The target was a DUF4936 domain-containing protein from Burkholderiales: MKDLYIYYQVKEEHAQALEARVRALQAKLAAASGVAPQLKRRPDAKDGLQTWMEIYPVVGEGFAELLVSASDEAGLLSLTAGARHTEVFMDLPPCA

The starting design was a 92-residue minibinder: MSRKARAAEEAQRRFQAAMQRAERMSYEEGLELMRELMRELREEADELFEGEDLDEAEEGDISREEYRNMLDAREWIFQARLEMAEARRRAQ

Folding the sequences together gives this model.
Amino acid sequence: MKDLYIYYQVKEEHAQALEARVRALQAKLAAASGVAPQLKRRPDAKDGLQTWMEIYPVVGEGFAELLVSASDEAGLLSLTAGARHTEVFMDLPPCA
Amino acid sequence: MSRKARAAEEAQRRFQAAMQRAERMSYEEGLELMRELMRELREEADELFEGEDLDEAEEGDISREEYRNMLDAREWIFQARLEMAEARRRAQ
Repeated sequence: MKDLYIYYQVKEEHAQALEARVRALQAKLAAASGVAPQLKRRPDAKDGLQTWMEIYPVVGEGFAELLVSASDEAGLLSLTAGARHTEVFMDLPPCA
Repeated sequence: MSRKARAAEEAQRRFQAAMQRAERMSYEEGLELMRELMRELREEADELFEGEDLDEAEEGDISREEYRNMLDAREWIFQARLEMAEARRRAQ
């Protein structure tokens, strides 16, 4: 089991369009796999750039590939300022 | 690999190790560990980029601004995971 965190920057002029696409993408992934996705933004923008984070908790093997394919199909990179950056975390077993 | 790229990889390893420790602590202890780590990493970044402008970069290298954005994102993730761990403890 893994947790995926995707962060990137977004120009304010693209934020509305990108949010619509990400929300639609996340709804499809939730329906298909049961993931409980989140989308968050830092409260302050700098120089017209917002920082967003997509969160996909407790996902299995192959989910990252599904997410890449869905993101490509939705054209997310045409609306971001720069690349999507991925951080992967494994859950630790509960302490005894 | 450049000095900046090596520093970024080392920062990632320290970040992951600290988060694993903090997830076993209380929420307040984990926040303290996060803040101490981030202070250290930001001080080291200031030394690494001494004399460089925010968006200045050698060809193929990470800029000071990009490095700072990376650290800020990791701090945000650290805090989000501490909140998740606290929520899980309260649900037990």

The site spanned the target's strands and adjoining loops, where Y5, Y7, M53 and F89 offered nonpolar surface among charged residues such as D3, K40, R42 and E87. The binder met it with helices 1 and 3. Each trial mutated the baseline, meaning the best binder up to that point. All structures and outcomes were computed rather than measured, and may be mistaken.

## Trial 1: Q12->I

Q12, on binder helix 1, hydrogen-bonded to target E87. With Q12->I, the predicted interaction lost strength against the baseline. Isoleucine found no lasting partner, and binder F15 and Q16 came off target F89, suggesting that the polar side chain had helped seat this helix.

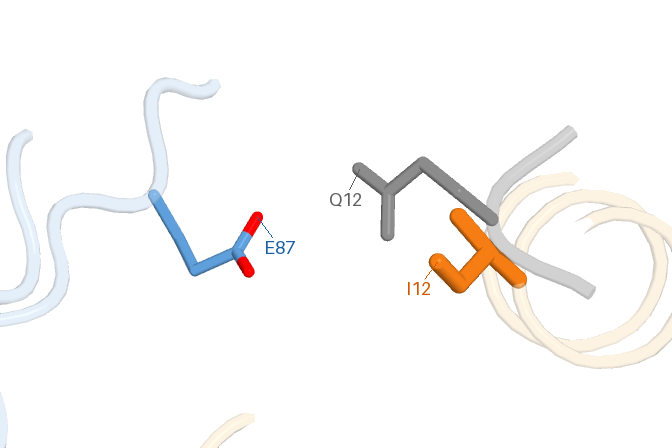
Q12->I beside target E87, with the old side chain gray, the new one orange and target residues blue. Here and below, any dashes link polar atoms that lie close in one sampled model; the discussion ignores those that don't recur across predictions.

## Trial 2: I77->G

I77->G removed a helix 3 side chain that lay against target Y5, M53, E87 and F89. The computed effect was highly unfavorable for binding. No reliable bound arrangement emerged. Glycine probably left a central hydrophobic gap and may also have loosened the helix.

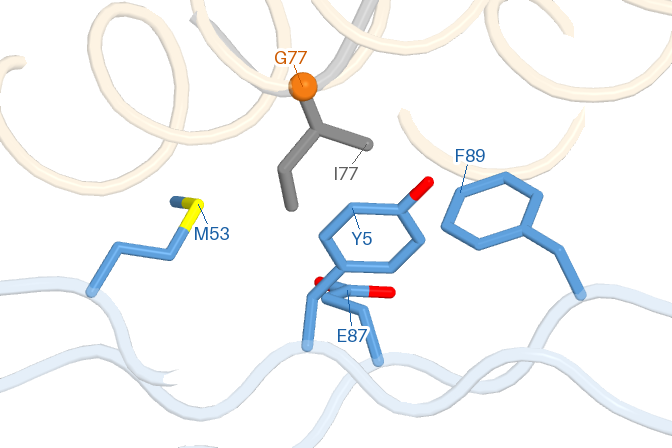
I77->G overlaid on the earlier pose, with target Y5, M53, E87 and F89.

## Trial 3: D72->M, A73->K, R88->V

On helix 3, A73 rested on target Y7, while D72 grazed target R42 and R88 grazed target V58 and D91. The triple variant was predicted to bind far worse. Its placement was uncertain. Lysine may have been too large for position 73, but no mutation was tested alone.

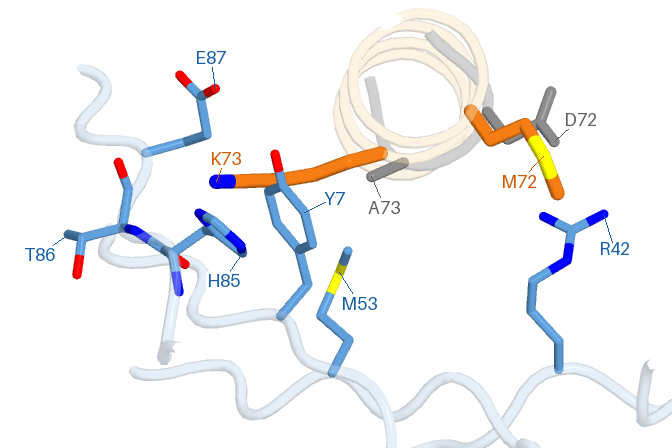
A73->K and D72->M overlaid on the earlier pose, with target Y7, R42, M53, H85, T86 and E87.

## Trial 4: R74->L

R74, on helix 3, formed a salt bridge with target E87. The modelled interaction of the R74->L variant kept the baseline's strength. Leucine packed against E87 instead, so the charge pair appeared dispensable. The mutation was not carried forward.

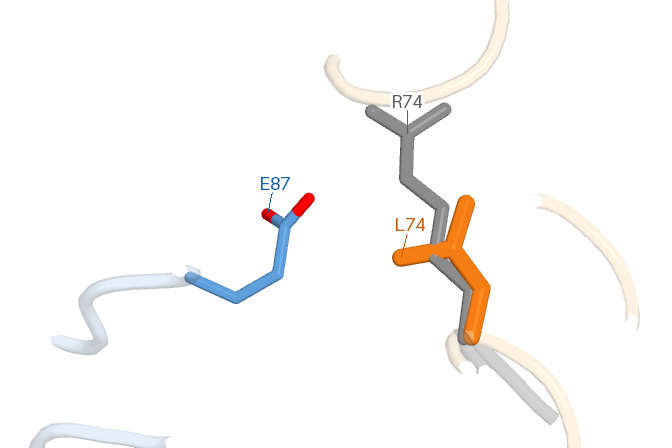
R74->L beside target E87.

## Trial 5: F15->D, I77->L, M84->R

F15 on helix 1 touched target F89; on helix 3, I77 met target Y5, M53, E87 and F89, and M84 skimmed Y5. Together the mutations were strongly unfavorable for predicted binding. The binder could not be placed reliably. A charge beside F89 or altered branching at position 77 could have spoiled the packing.

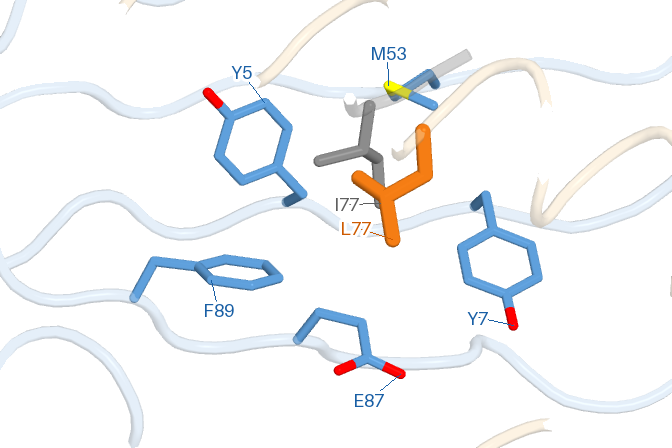
I77->L among target Y5, Y7, M53, E87 and F89.

## Trial 6: F15->L, E23->D, R88->E

On helix 1, F15 lay against target F89 and E23 brushed target L92; R88 on helix 3 just reached target V58 and D91. The variant was expected to bind about equally, and the baseline stood.

L15 still covered F89, suggesting that an aliphatic side chain sufficed. D23 sat near the similarly charged D91, and E88 had no regular partner. Binder Q12 traded target E87 for V88 and F89, binder Q16 bonded to D91, and binder R81 lost target Y5, changes that may have cancelled out.

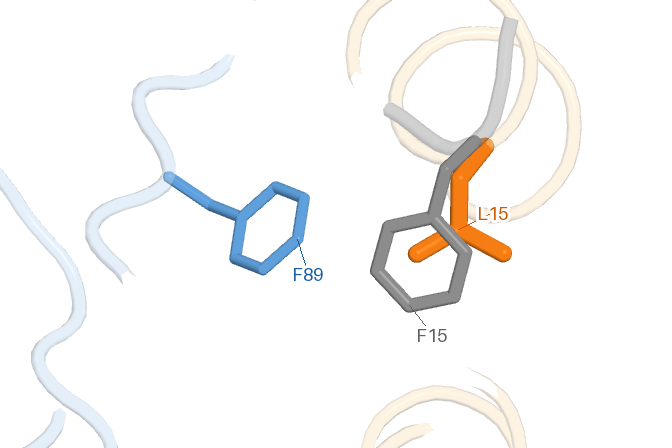
F15->L beside target F89, with the old binder overlaid on the new pose.

## Trial 7: F15->Y, R68->S, A73->L

F15 on helix 1 contacted target F89; on helix 3, R68 lay near the positive target K46 and A73 met target Y7. The variant's computed interaction was much weaker than the baseline's. No dependable complex resulted. As in trial 3, crowding at position 73 was plausible but unproven.

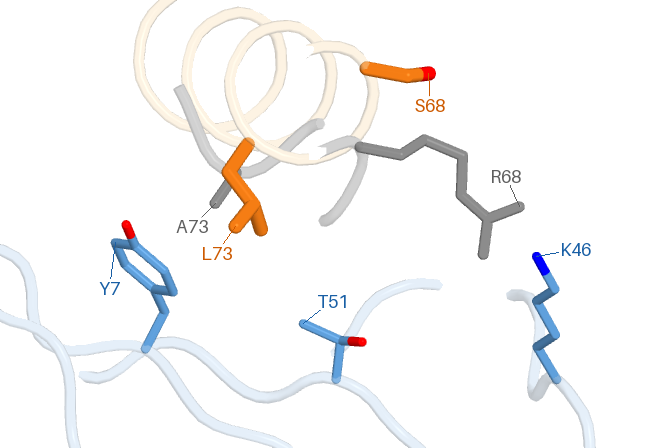
A73->L and R68->S with target Y7, K46 and T51.

## Trial 8: R24->I

R24->I replaced a helix 1 arginine that had no consistent target contact. The predicted effect on binding was neutral, and the mutation was not kept. Isoleucine only grazed target L92, probably burying too little surface to matter.

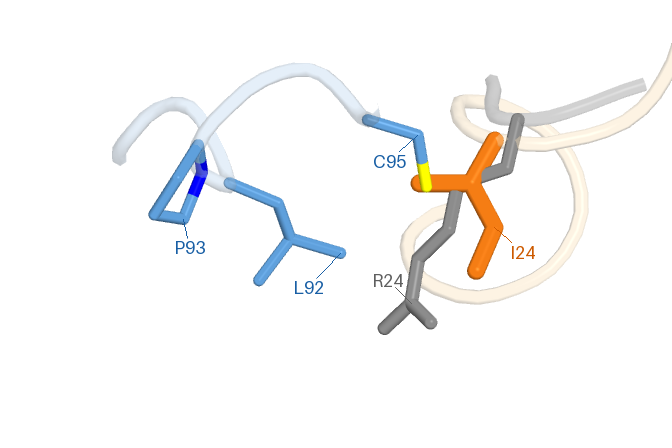
R24->I near target L92, P93 and C95.

## Trial 9: M84->K

M84, on helix 3, made only glancing contact with target Y5. The M84->K variant was predicted to bind better and became the baseline. Lysine formed salt bridges with target D3 and D91, so a positive charge probably suited this acidic patch better than methionine. Elsewhere, binder N69 gained a hydrogen bond to target Q9, and binder E65 approached the likewise negative target D47.

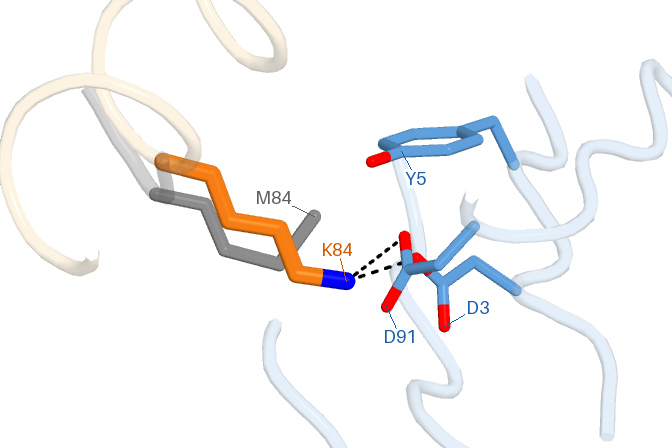
M84->K with target D3, Y5 and D91.

## Trial 10: R24->M, A73->Q, R81->V

R24 on helix 1 now touched target L92. On helix 3, A73 met target Y7, while R81 bridged target D3 and D91, hydrogen-bonded to Y5 and lay against Y5 and F89. The modelled interaction lost a great deal of strength. With no trustworthy pose, the cause stayed open, though losing R81's network and enlarging position 73 were both candidates.

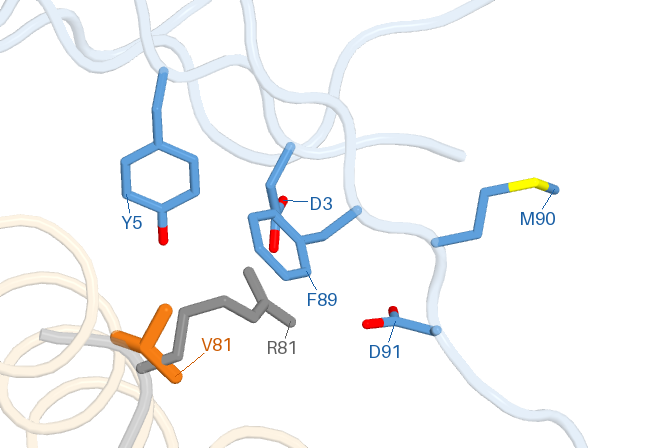
R81->V with target D3, Y5, F89, M90 and D91.

## Trial 11: W76->M

W76, on helix 3, covered target K40, R41, R42, T51, W52 and M53. W76->M was neutral for computed binding and was not adopted here. Methionine retained K40, R41, R42 and M53, suggesting that a flexible nonpolar chain could replace the ring. Binder N69 switched from target Q9 to T51, binder D72 gained a backbone hydrogen bond with target R42, and binder Q12 lost target E87.

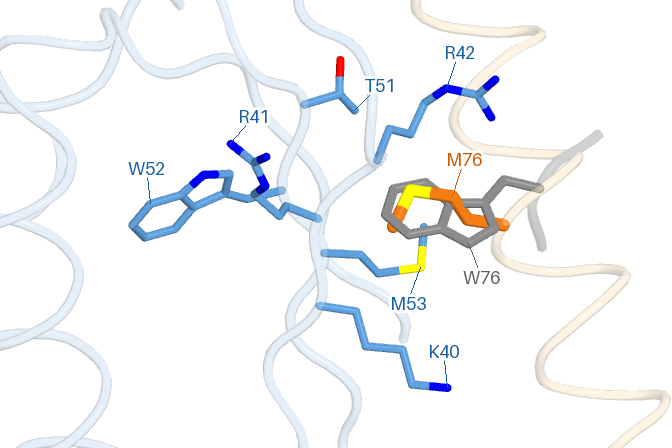
W76->M against target K40, R41, R42, T51, W52 and M53.

## Trial 12: Q16->R

Q16, on helix 1, leaned on target F89. The Q16->R variant was expected to bind better, and the mutation joined M84->K in the baseline. Arginine kept that contact while adding a salt bridge to target E87 and a hydrogen bond to the target's V88 backbone. Its reach and charge probably explained the gain.

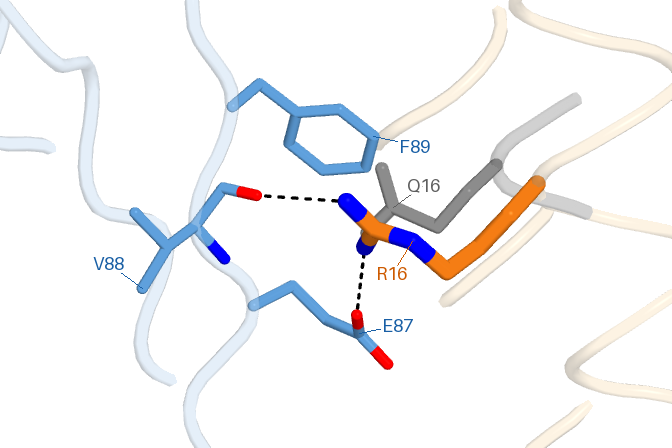
Q16->R with target E87, V88 and F89.

## Trial 13: R24->I, A80->F, R81->W

R24 on helix 1 lay against target L92 and C95; on helix 3, A80 skimmed target Y5 and R81 engaged target D3, Y5, F89 and D91. The predicted interaction fell far below the baseline in strength.

F80 reached target K40 and I55, but I24 lost its hold, W81 merely rested on D91, and binder R16 lost its bridge to target E87. The added aromatic surface apparently could not replace the charge pairs.

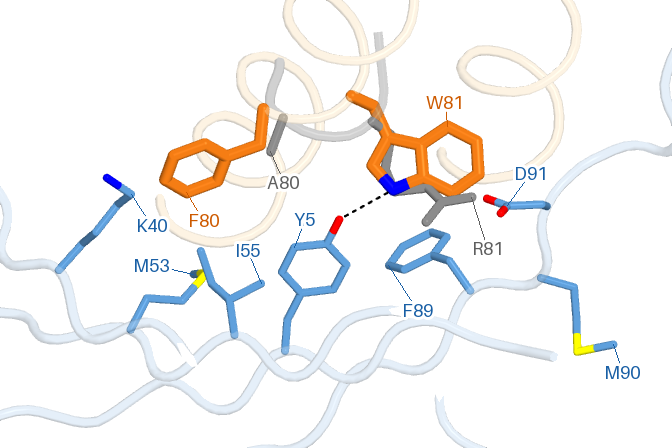
R81->W and A80->F with target Y5, K40, M53, I55, F89, M90 and D91.

## Trial 14: R24->L, I77->R, R88->L

R24 on helix 1 contacted target L92 and C95; on helix 3, I77 sat among target Y5, M53, E87 and F89, and R88 now bridged target D91. The modelled effect was severely unfavorable for binding. No credible docking emerged. Burying a charge at position 77 was a likely cause, although the other mutations may have contributed.

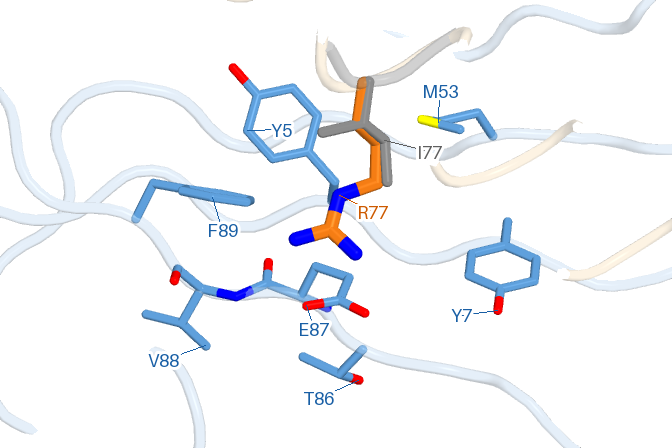
I77->R overlaid on the earlier pose, with target Y5, Y7, M53, T86, E87, V88 and F89.

## Trial 15: R16->Y, R81->H, K84->Q

R16 on helix 1 paired with target E87, as R81 and K84 on helix 3 did with target D3 and D91. The variant was computed to bind much worse. Y16 retained packing on target F89, H81 had no stable contact, and Q84 only brushed target Q38. The combined loss of salt bridges was the likely reason.

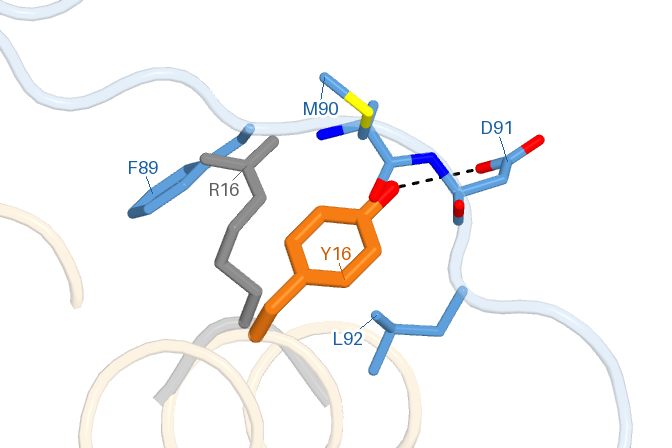
R16->Y with target F89, M90, D91 and L92, the old binder overlaid on the new pose.

## Trial 16: R24->D

R24->D reversed the charge of the helix 1 residue touching target L92 and C95. The predicted interaction weakened sharply against the baseline. Aspartate made no persistent contact, and binder N69 lost its hydrogen bond to target T51. Isoleucine had been tolerated before R24 engaged this loop, so the penalty may have reflected lost packing, the negative charge or both.

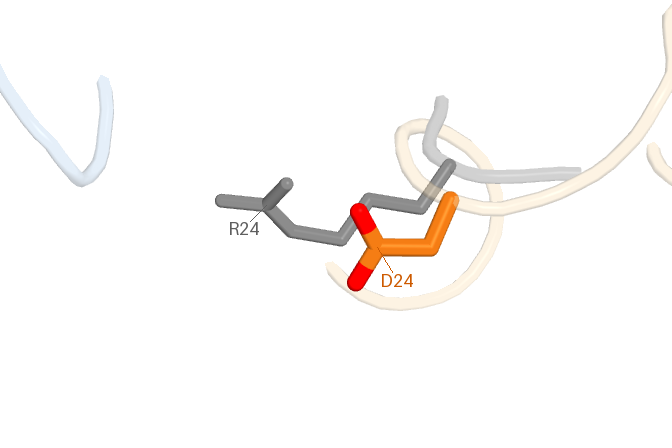
R24->D, with the old binder overlaid on the new pose and no target residue near enough to draw.

## Trial 17: E65->R, A73->G, W76->M

On helix 3, E65 had no firm partner, A73 met target Y7, and W76 covered the target's K40 to R42 and T51 to M53. The combination was favorable for predicted binding, and all three mutations entered the baseline.

R65 bridged target D47 and lay against target L49, and binder R68 also paired with D47. G73 lightly touched Y7 and T51, M76 kept the tryptophan's partners, and binder Q12 lost target E87. Since W76->M alone had been neutral, the charge reversal was a plausible source of the gain, but it was not isolated.

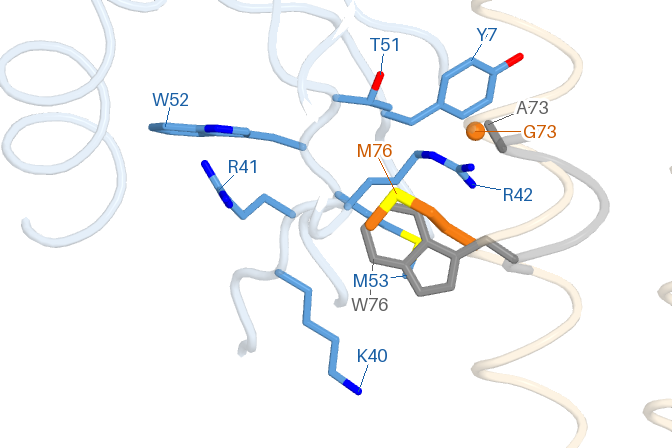
W76->M and A73->G with target Y7, K40, R41, R42, T51, W52 and M53.

## Trial 18: L54->R, R65->V, E75->Y

L54, in a binder loop, grazed target D47; on helix 3, R65 held target D47 and L49, and E75 bridged target R42. The variant was expected to bind far worse. R54 paired with D47, but V65 disengaged, Y75 scarcely reached target R42, and binder R68 lost its D47 bridge. The new pairing apparently did not offset those losses.

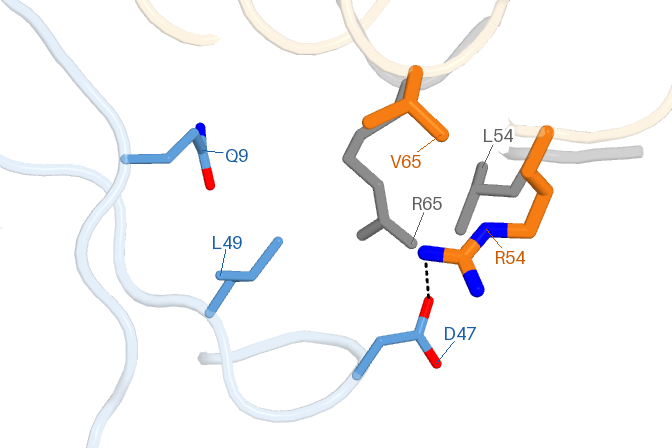
R65->V and L54->R with target Q9, D47 and L49.

## Trial 19: R81->V

R81, on helix 3, linked target D3, Y5, F89 and D91. With R81->V alone, the computed interaction lost strength against the baseline. Valine only skimmed Y5, and the binder's Q20, R24 and R88 lost packing on target L92, C95 and D91, respectively. Arginine's length and charge probably helped secure this whole region.

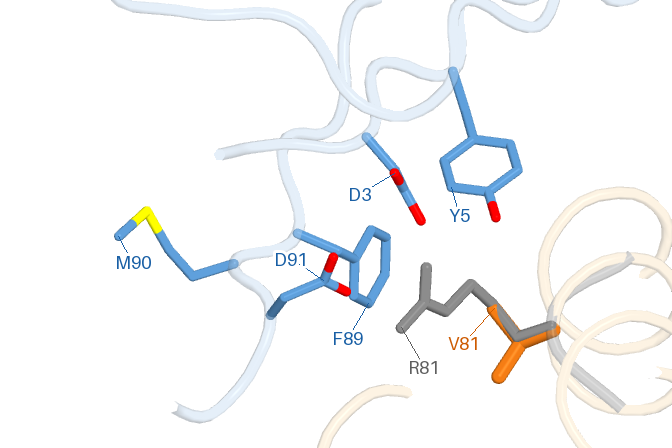
R81->V with target D3, Y5, F89, M90 and D91.

## The best design and the target's preferences

The best design came from trial 17 and carried Q16->R, E65->R, A73->G, W76->M and M84->K: MSRKARAAEEAQRRFRAAMQRAERMSYEEGLELMRELMRELREEADELFEGEDLDEAEEGDISRREYRNMLDGREMIFQARLEKAEARRRAQ

It was predicted to bind far better than the start, with a confidently modelled interface.

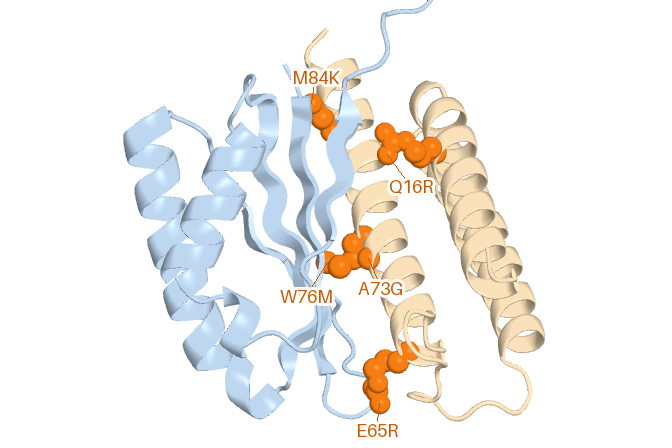
The final complex, with the target pale blue, the binder pale orange and side chains that differ from the start as orange spheres.

The predictions favored a nonpolar center, with binder I77 against target Y5, Y7, M53 and F89, and binder F15 and M19 also covering F89. Binder position 76 accepted tryptophan or methionine, 74 tolerated leucine, and so did 15 within a combination.

Around that center they favored long, positive binder side chains: R81 and K84 for target D3 and D91, R16 for target E87, and R65 and R68 for target D47. Binder R24 covered target L92 and C95, while binder E75 and E83 paired with target R42 and K40, respectively.

The predictions disfavored glycine at binder position 77, valine at 81, aspartate at 24 and, in the starting design, isoleucine at 12. They also pointed toward alanine or glycine at 73, although larger residues there were only tried alongside other mutations.